Student: The target is a four helix bundle protein: MKSLMQDKSYAFAVRIVKLSKYLNENKEFVLSKQLLRSGTAVGALLREAEFAQSTADFISKQSIALKEANETIYWLDLLHDTDYLESKLFESIVADCKELVAMLISSIKKLKNKK

The starting antibody Fv, numbered sequentially along each chain, is: VH: EVQLVESGGGLVQPGGSLRLSCAASGFTFSSFNMNWVRQAPGKGLEWVGEIRVYSGTITTHYAESVKGRFTISRDDSKNSLYLQMNSLKTEDTAVYYCAREVLIDSGYEIRDLGFDPWGQGTTVTVSS VL: DIVMTQTPLSLSVTPGQPASISCKSSQSVKTLAGKTRLNWVLQKPGQSPQRLIYEASNRASGVPDRFSGSGSGTDFTLKISRVEAEDVGVYYCMQGYDLYTFGQGTKLEIK

Structure prediction before any mutation:
């Protein structure tokens, strides 16, 4: 069964793929690869978490997804600050990623607090 | 009919405060970014600030001349945009317009179709 | 901040004659996607501003085809092929690349 977080992370991954292709068309090949890897990893890790062997393993996979989402914000910031990503587009994409970060933080806190 | 109606203007002393409202109708207000633009008597248009909505996140940006004194907010349940103006100066005397920003977000590019519509404006006079 | 400079600031035109208004930005307002963040806005006497042109050259709905916009990068032009009495007002360019800023305005009058 897919969760809201899985749905949003997949939609984000699709958006990242399209952005990476656009950056390549504008001859940005290096940072776009970093963005592509980290931005698509969030959803991939959440799919892996479906088959986690324990609650600890589930938390570990979400924690890695959180790290990838945070790294994705770093690449988006860098692309924007080096004029590869105009402000309106940057704000839209980074907001999607920050929503995933917030969802992951909330989920991990809830899981760590169970008795 | 897509419509914006400003209100709340009036006469206020320097150092005072005033809150403007912009009532929206005829469109899904919660889906659109909004802007405030002002026009001093006999002068041109000056952008005041914006409030943007992305994925459950609200961000605001302000012209340097009003930063720290003005606050833009919105209440989507009331289809209303607000401008809280504090520490008012005589230079803030103007007609204040609200405007809807029209953007098309294709995921990897943004098309900016400009401001449409604009409200009728509300007058703020800052005078001793 | 991106500064927008309009010329002329005032223009007096005989009805039926063309008019041309220049707008220059202090830096490029074109995105990597090739979208130009340049708008033209008209404020008729006693009225609120209204949208004319977006993305430098696209007429907004209801704008007559005698209005045209051109330019890219930093140099932009609004042309009216045959000025009519209803065209009087103040024309502003506005950039939307880095926040928003307006030009000073160009007042169009009929001789």
């Amino acid at each position: 069964m897919k969760s809201l977080m899985q749905d949003k992370s997949y939609a984000f991954a699709v958006r990242i793929v399209k952005l990476s292709k656009y950056l390549n068309e504008n001859k940005e090949f290096v940072l776009s690869k970093q963005l592509l890897r980290s931005g698509t990893a969030v959803g991939a890790l959440l799919r892996e978490a479906e088959f986690a062997q324990s609650t600890a393993d589930f938390i570990s996979k979400q924690s890695i997804a959180l790290k990838e989402a945070n790294e994705t914000i770093y690449w988006l910031d860098l692309l924007h600050d080096t004029d590869y990503l105009e402000s309106k587009l940057f704000e839209s994409i980074v907001a999607d990623c920050k929503e995933l970060v917030a969802m992951l933080i909330s989920s991990i806190k809830k899981l760590k607090n169970k008795k | 009919e897509v419509q914006l109606v400003e209100s709340g203007g009036g006469l206020v002393q320097p150092g005072g405060s005033l809150r403007l409202s912009c009532a929206a109708s005829g469109f899904t207000f919660s889906s659109f970014n909004m802007n405030w633009v002002r026009q001093a008597p006999g002068k041109g248009l000056e952008w005041v600030g914006e409030i943007r909505v992305y994925s459950g996140t609200i961000t605001t940006h302000y012209a340097e001349s009003v930063k720290g004194r003005f606050t833009i907010s919105r209440d989507d349940s009331k289809n209303s945009l607000y401008l809280q103006m504090n520490s008012l100066k005589t230079e803030d005397t103007a007609v204040y317009y609200c405007a809807r920003e029209v953007l098309i977000d294709s995921g990897y590019e943004i098309r900016d179709l400009g401001f449409d519509p604009w409200g009728q404006g509300t007058t703020v006079t800052v005078s001793s | 901040d991106i500064v927008m400079t309009q010329t002329p600031l005032s223009l007096s035109v005989t009805p039926g004659q063309p008019a041309s208004i220049s707008c220059k930005s202090s830096q490029s307002v074109k995105t990597l996607a090739g979208k130009t963040r340049l708008n033209w806005v008209l404020q008729k006497p006693g009225q609120s501003p209204q949208r004319l042109i977006y993305e430098a050259s696209n007429r907004a709905s209801g704008v007559p085809d005698r209005f045209s916009g051109s330019g890219s990068g930093t140099d932009f032009t609004l042309k009216i092929s045959r000025v009519e009495a209803e065209d009087v007002g103040v024309y502003y360019c506005m950039q939307g690349y880095d926040l928003y800023t307006f030009g000073q305005g160009t007042k169009l009058e009929i001789k």

Every structure here, and every gain, loss or tie, is a computational estimate rather than a measurement.

How do heavy Y54V and E109H affect recognition of the target?

Tutor: Predicted recognition suffers. In CDR-H2, Y54 lies against target E91, S92 and A95, and the smaller valine no longer reaches E91. Heavy 109, in CDR-H3, only grazes target L89 either way. Losing the ring may be the cost, but the swaps come together. The starting design remains the template, our best so far.

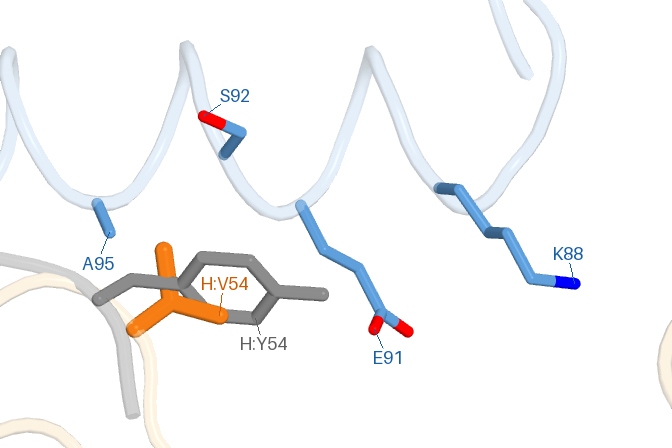
Heavy Y54V beside target K88, E91, S92 and A95, with the old side chain gray, the new one orange and target residues blue. Throughout, dashed lines are the polar contacts of just the one model drawn; the discussion ignores those that don't recur across predictions.

Student: What is the consequence of heavy G107A?

Tutor: None, by prediction. This CDR-H3 position keeps its backbone hydrogen bond to target R15. Alanine adds contact with target K18, while heavy Y108 trades K18 for target L19, so the packing seems merely redistributed. The template keeps glycine.

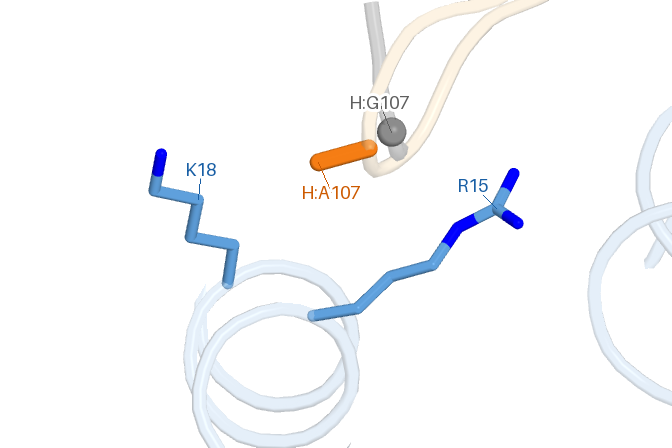
Heavy G107A with target R15 and K18.

Student: Characterise the effect of light V29I with Y100E.

Tutor: Favourable: predicted binding improves. In CDR-L3, tyrosine's hydrogen bond to target K88 gives way to a glutamate salt bridge, and heavy E101 also pairs with that lysine. Light 29, in CDR-L1, has no lasting target contact before or after. Charge pairing is the likelier cause, though neither swap is tested alone. Both enter the template.

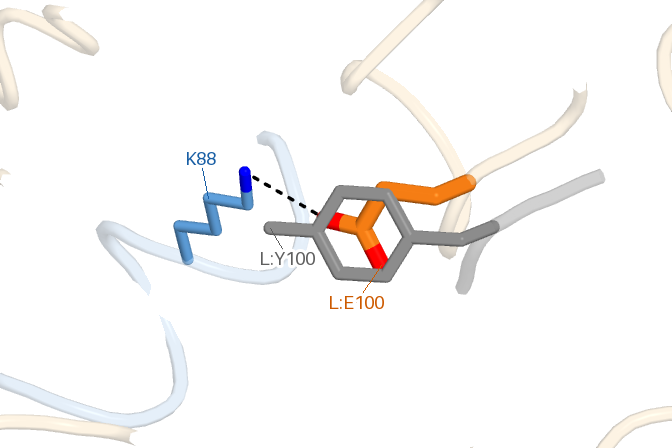
Light Y100E with target K88.

Student: How does a variant with light L32T and A33I bind compared with the template?

Tutor: It is expected to bind more weakly. In CDR-L1, L32 rests against target Y22, L23 and N26. Threonine keeps the backbone hydrogen bond to N26 but packs against target Y84 instead. I33 still touches target Y22 and adds a backbone bond to it, while heavy Y54 and H61 lose hydrogen bonds to target E91. Either swap could be responsible, and neither is kept.

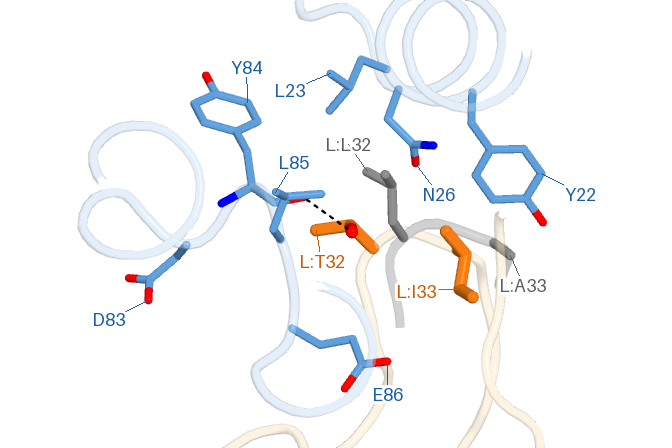
Light L32T and A33I with target residues including Y22, L23, N26 and Y84.

Student: What is the impact of heavy V53I on the bound state?

Tutor: Its modelled stability is about the same. Neither side chain at this CDR-H2 position settles against the target. Neighbouring heavy Y54 loses its hydrogen bond to target E91, apparently at little cost. Valine stays.

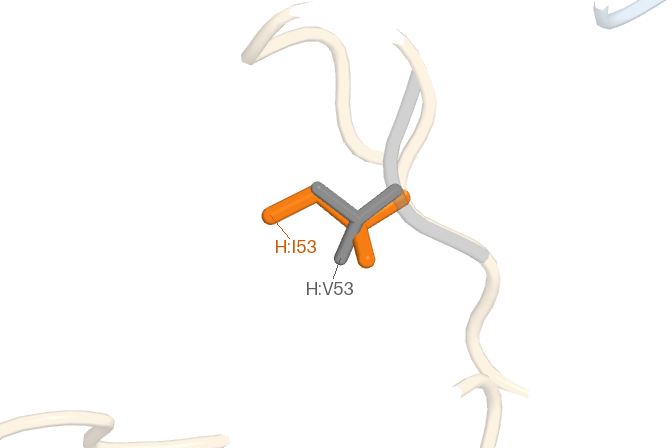
Heavy V53I, with no target residue near enough to draw.

Student: Would light K35R be an upgrade?

Tutor: No, it is predicted to be more of a wash. The swap preserves the positive charge at a CDR-L1 position where neither residue engages the target consistently. The template is unchanged.

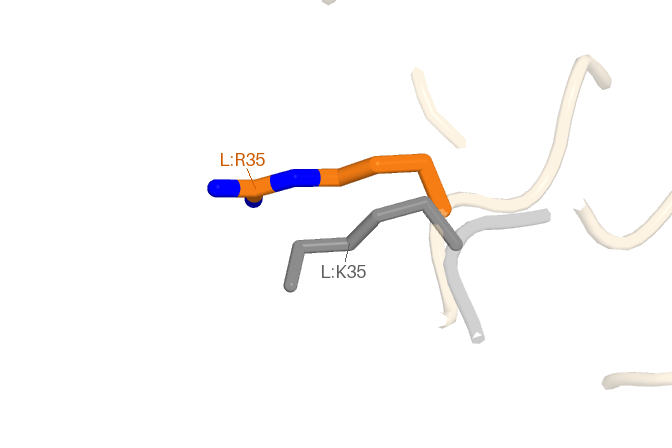
Light K35R, with no target residue close enough to show.

Student: What does light Y97I do to recognition?

Tutor: Computed recognition improves. Both residues touch target E86 from CDR-L3, so the visible gains lie elsewhere: heavy R52 hydrogen-bonds to target S87, and heavy T59 bonds to and packs against target E91. Perhaps the smaller side chain lets the heavy chain settle differently. I97 joins the template.

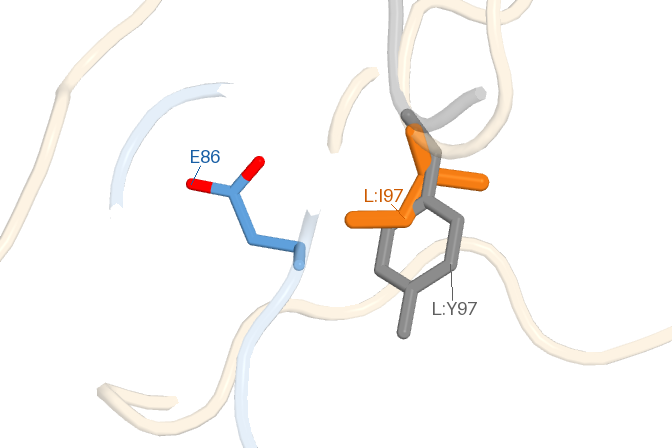
Light Y97I with target E86.

Student: Sum up heavy E109T with light E100D briefly.

Tutor: A steep predicted decline. Light E100 forms a salt bridge with target K88, whereas aspartate, one carbon shorter, scarcely reaches it. Heavy 109 goes from brushing target L89 to resting on target Y22, and heavy R52 and T59 lose their bonds to target S87 and E91. Insufficient reach is a plausible cause, although the swaps are not separated. Both are dropped.

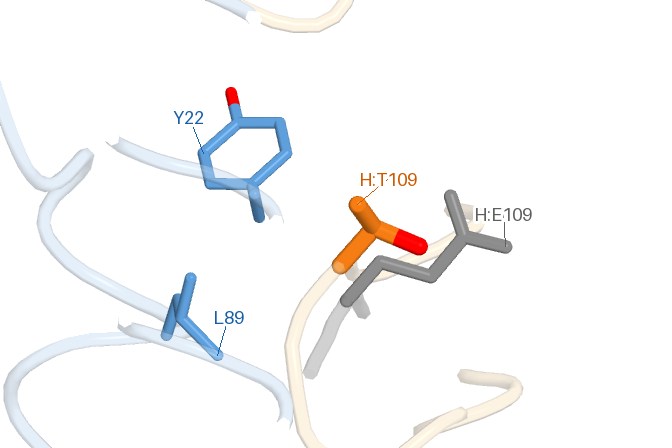
Heavy E109T with target Y22 and L89.

Student: How would you characterise heavy Y54H with T57W?

Tutor: Neutral: predicted binding hardly moves. H54 still touches target E91 but exchanges S92 for A95. Also in CDR-H2, T57 only skims target A95, while tryptophan lies against A95 and K98. Heavy S55 switches its hydrogen bond from target D96 to E99. Gains and losses may cancel, and the template stands.

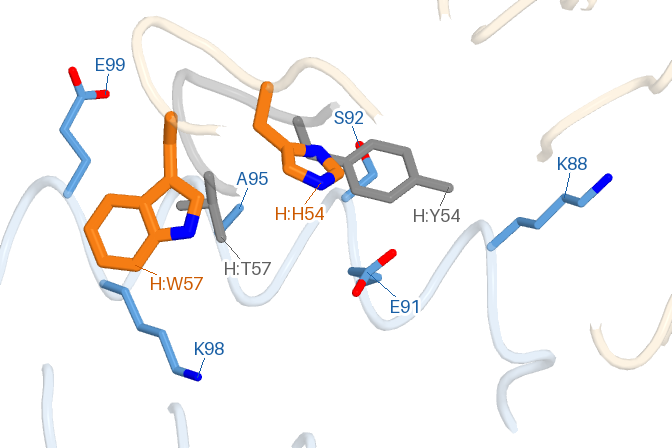
Heavy Y54H and T57W with target residues including E91, S92, A95, K98 and E99.

Student: How does the light I97H variant compare with the template?

Tutor: It is predicted to bind more weakly. Histidine touches target E86 as isoleucine does, but light A33 loses contact with target Y22, and heavy R52 approaches the similarly positive target K88. The cost may therefore be indirect. Isoleucine stays.

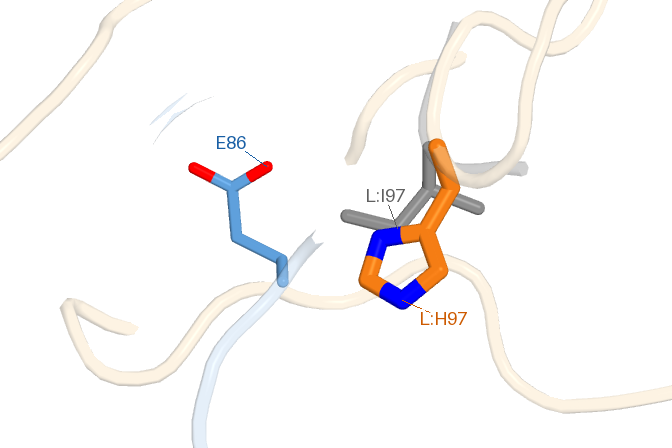
Light I97H with target E86.

Student: And how does light I97K affect the bound state?

Tutor: The modelled complex is strongly destabilised. Lysine might seem a natural partner for target E86, yet it gives up isoleucine's packing there and finds no stable contact. Heavy R52 and T59 also lose their bonds to target S87 and E91. Extra positive charge may be unwelcome in a loop that holds target K88. The template keeps I97.

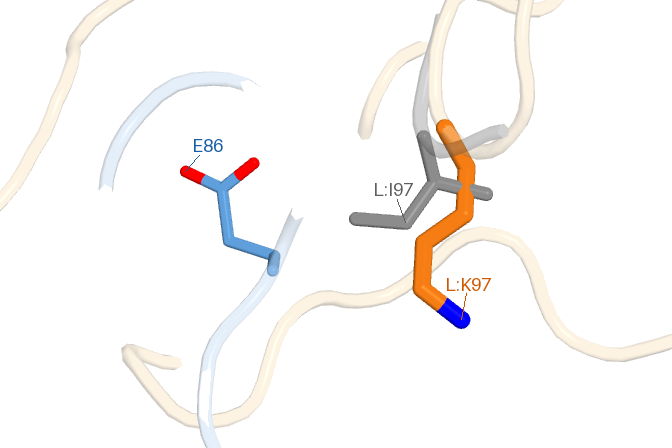
Light I97K with target E86.

Student: Suppose someone swaps in light A33G. Is that an upgrade?

Tutor: Yes, a predicted upgrade. Alanine's packing against target Y22 becomes a backbone hydrogen bond. Heavy Y108 gains contact with target L19, and heavy E109 with Y22. Light L32 picks up target Y84 while releasing L23 and its backbone bond to N26. I33 makes a backbone bond to Y22 in a weaker variant, so glycine's small size or flexibility may matter more than that bond. G33 enters the template.

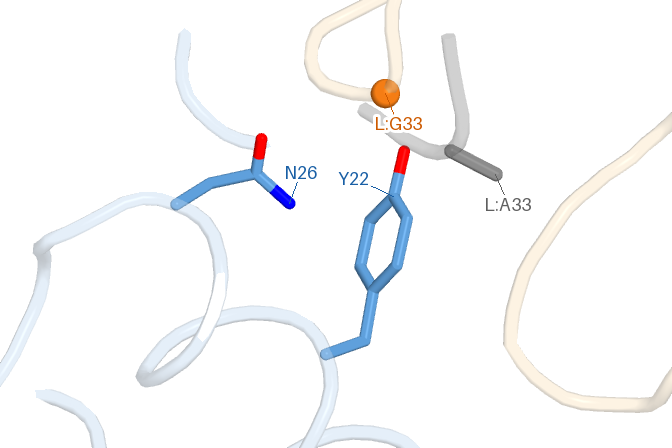
Light A33G with target Y22 and N26.

Student: Help me understand the effect of heavy E109V on recognition.

Tutor: Recognition is predicted to suffer. Both side chains lie against target Y22, and heavy L103 even gains contact with target K88, so the contacts don't explain the loss. Glutamate stays.

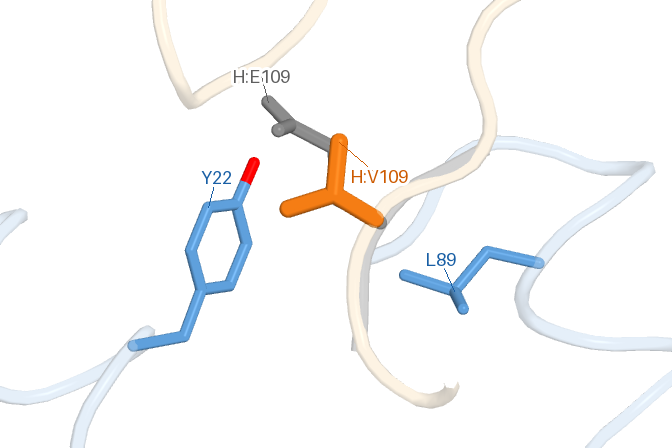
Heavy E109V with target Y22 and L89.

Student: What is the effect of light L32I?

Tutor: None, as computed. Both isomers touch target Y22, N26 and Y84, suggesting that this patch accepts either hydrophobic shape. The template retains leucine.

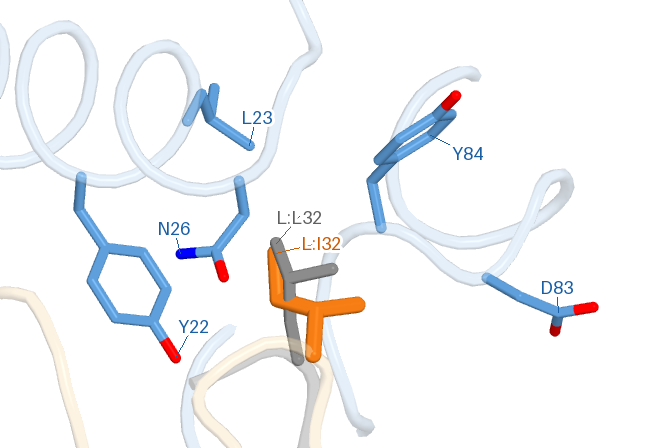
Light L32I with target residues including Y22, N26 and Y84.

Student: Characterise the effect of heavy I110L.

Tutor: Unfavourable: predicted binding suffers. Either residue packs against target K88 and L89 from CDR-H3, but with leucine, heavy D112 loses its salt bridge to K88 and light I97 loses contact with target E86. The different branching may disturb these neighbours. Isoleucine stays.

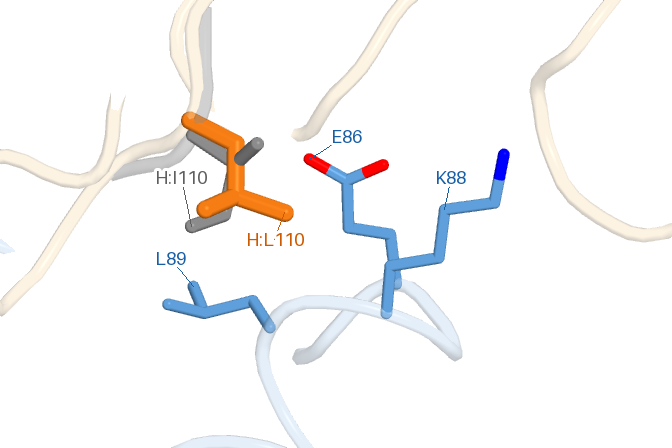
Heavy I110L with target E86, K88 and L89.

Student: Which design comes out best overall?

Tutor: The one carrying light V29I, A33G, Y97I and Y100E, with the heavy chain unchanged. It is predicted to bind far better than the start, with a confidently modelled interface: VH: EVQLVESGGGLVQPGGSLRLSCAASGFTFSSFNMNWVRQAPGKGLEWVGEIRVYSGTITTHYAESVKGRFTISRDDSKNSLYLQMNSLKTEDTAVYYCAREVLIDSGYEIRDLGFDPWGQGTTVTVSS VL: DIVMTQTPLSLSVTPGQPASISCKSSQSIKTLGGKTRLNWVLQKPGQSPQRLIYEASNRASGVPDRFSGSGSGTDFTLKISRVEAEDVGVYYCMQGIDLETFGQGTKLEIK

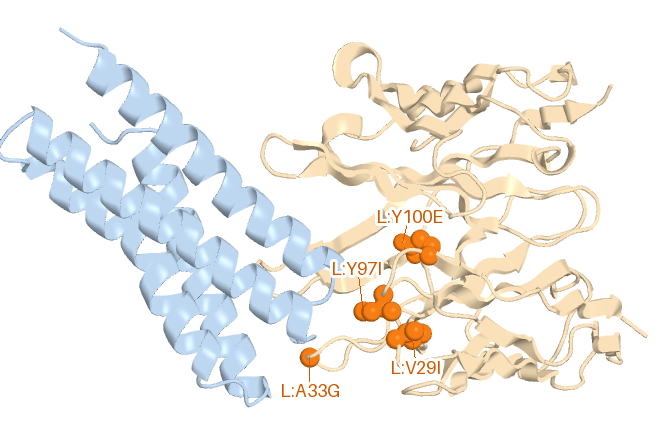
The final complex, with the target pale blue, the binder pale orange and side chains that differ from the start as orange spheres.

Student: So what does this target want from a binder?

Tutor: The predictions favour surrounding target K88 with acids that can reach it: light E100, heavy E101 and heavy D112, supported by the light G96 backbone and packing from heavy I110. Nearby, target E86 pairs with light R37 and touches light 97, where isoleucine does better than tyrosine, histidine or lysine.

Around target Y22, they favour glycine at light 33, leucine or isoleucine at light 32, and glutamate over valine at heavy 109. Heavy Y108 also packs there, and heavy D105 pairs with target R15, though neither is varied. Heavy Y54 covers target E91, S92 and A95, where a ring may help, but that evidence comes only from paired swaps.

They argue against lysine at light 97, leucine at heavy 110 and, less certainly, a shorter acid at light 100. Conservative swaps away from the target offer little on their own, while beside K88 even a change of branching can cost predicted binding.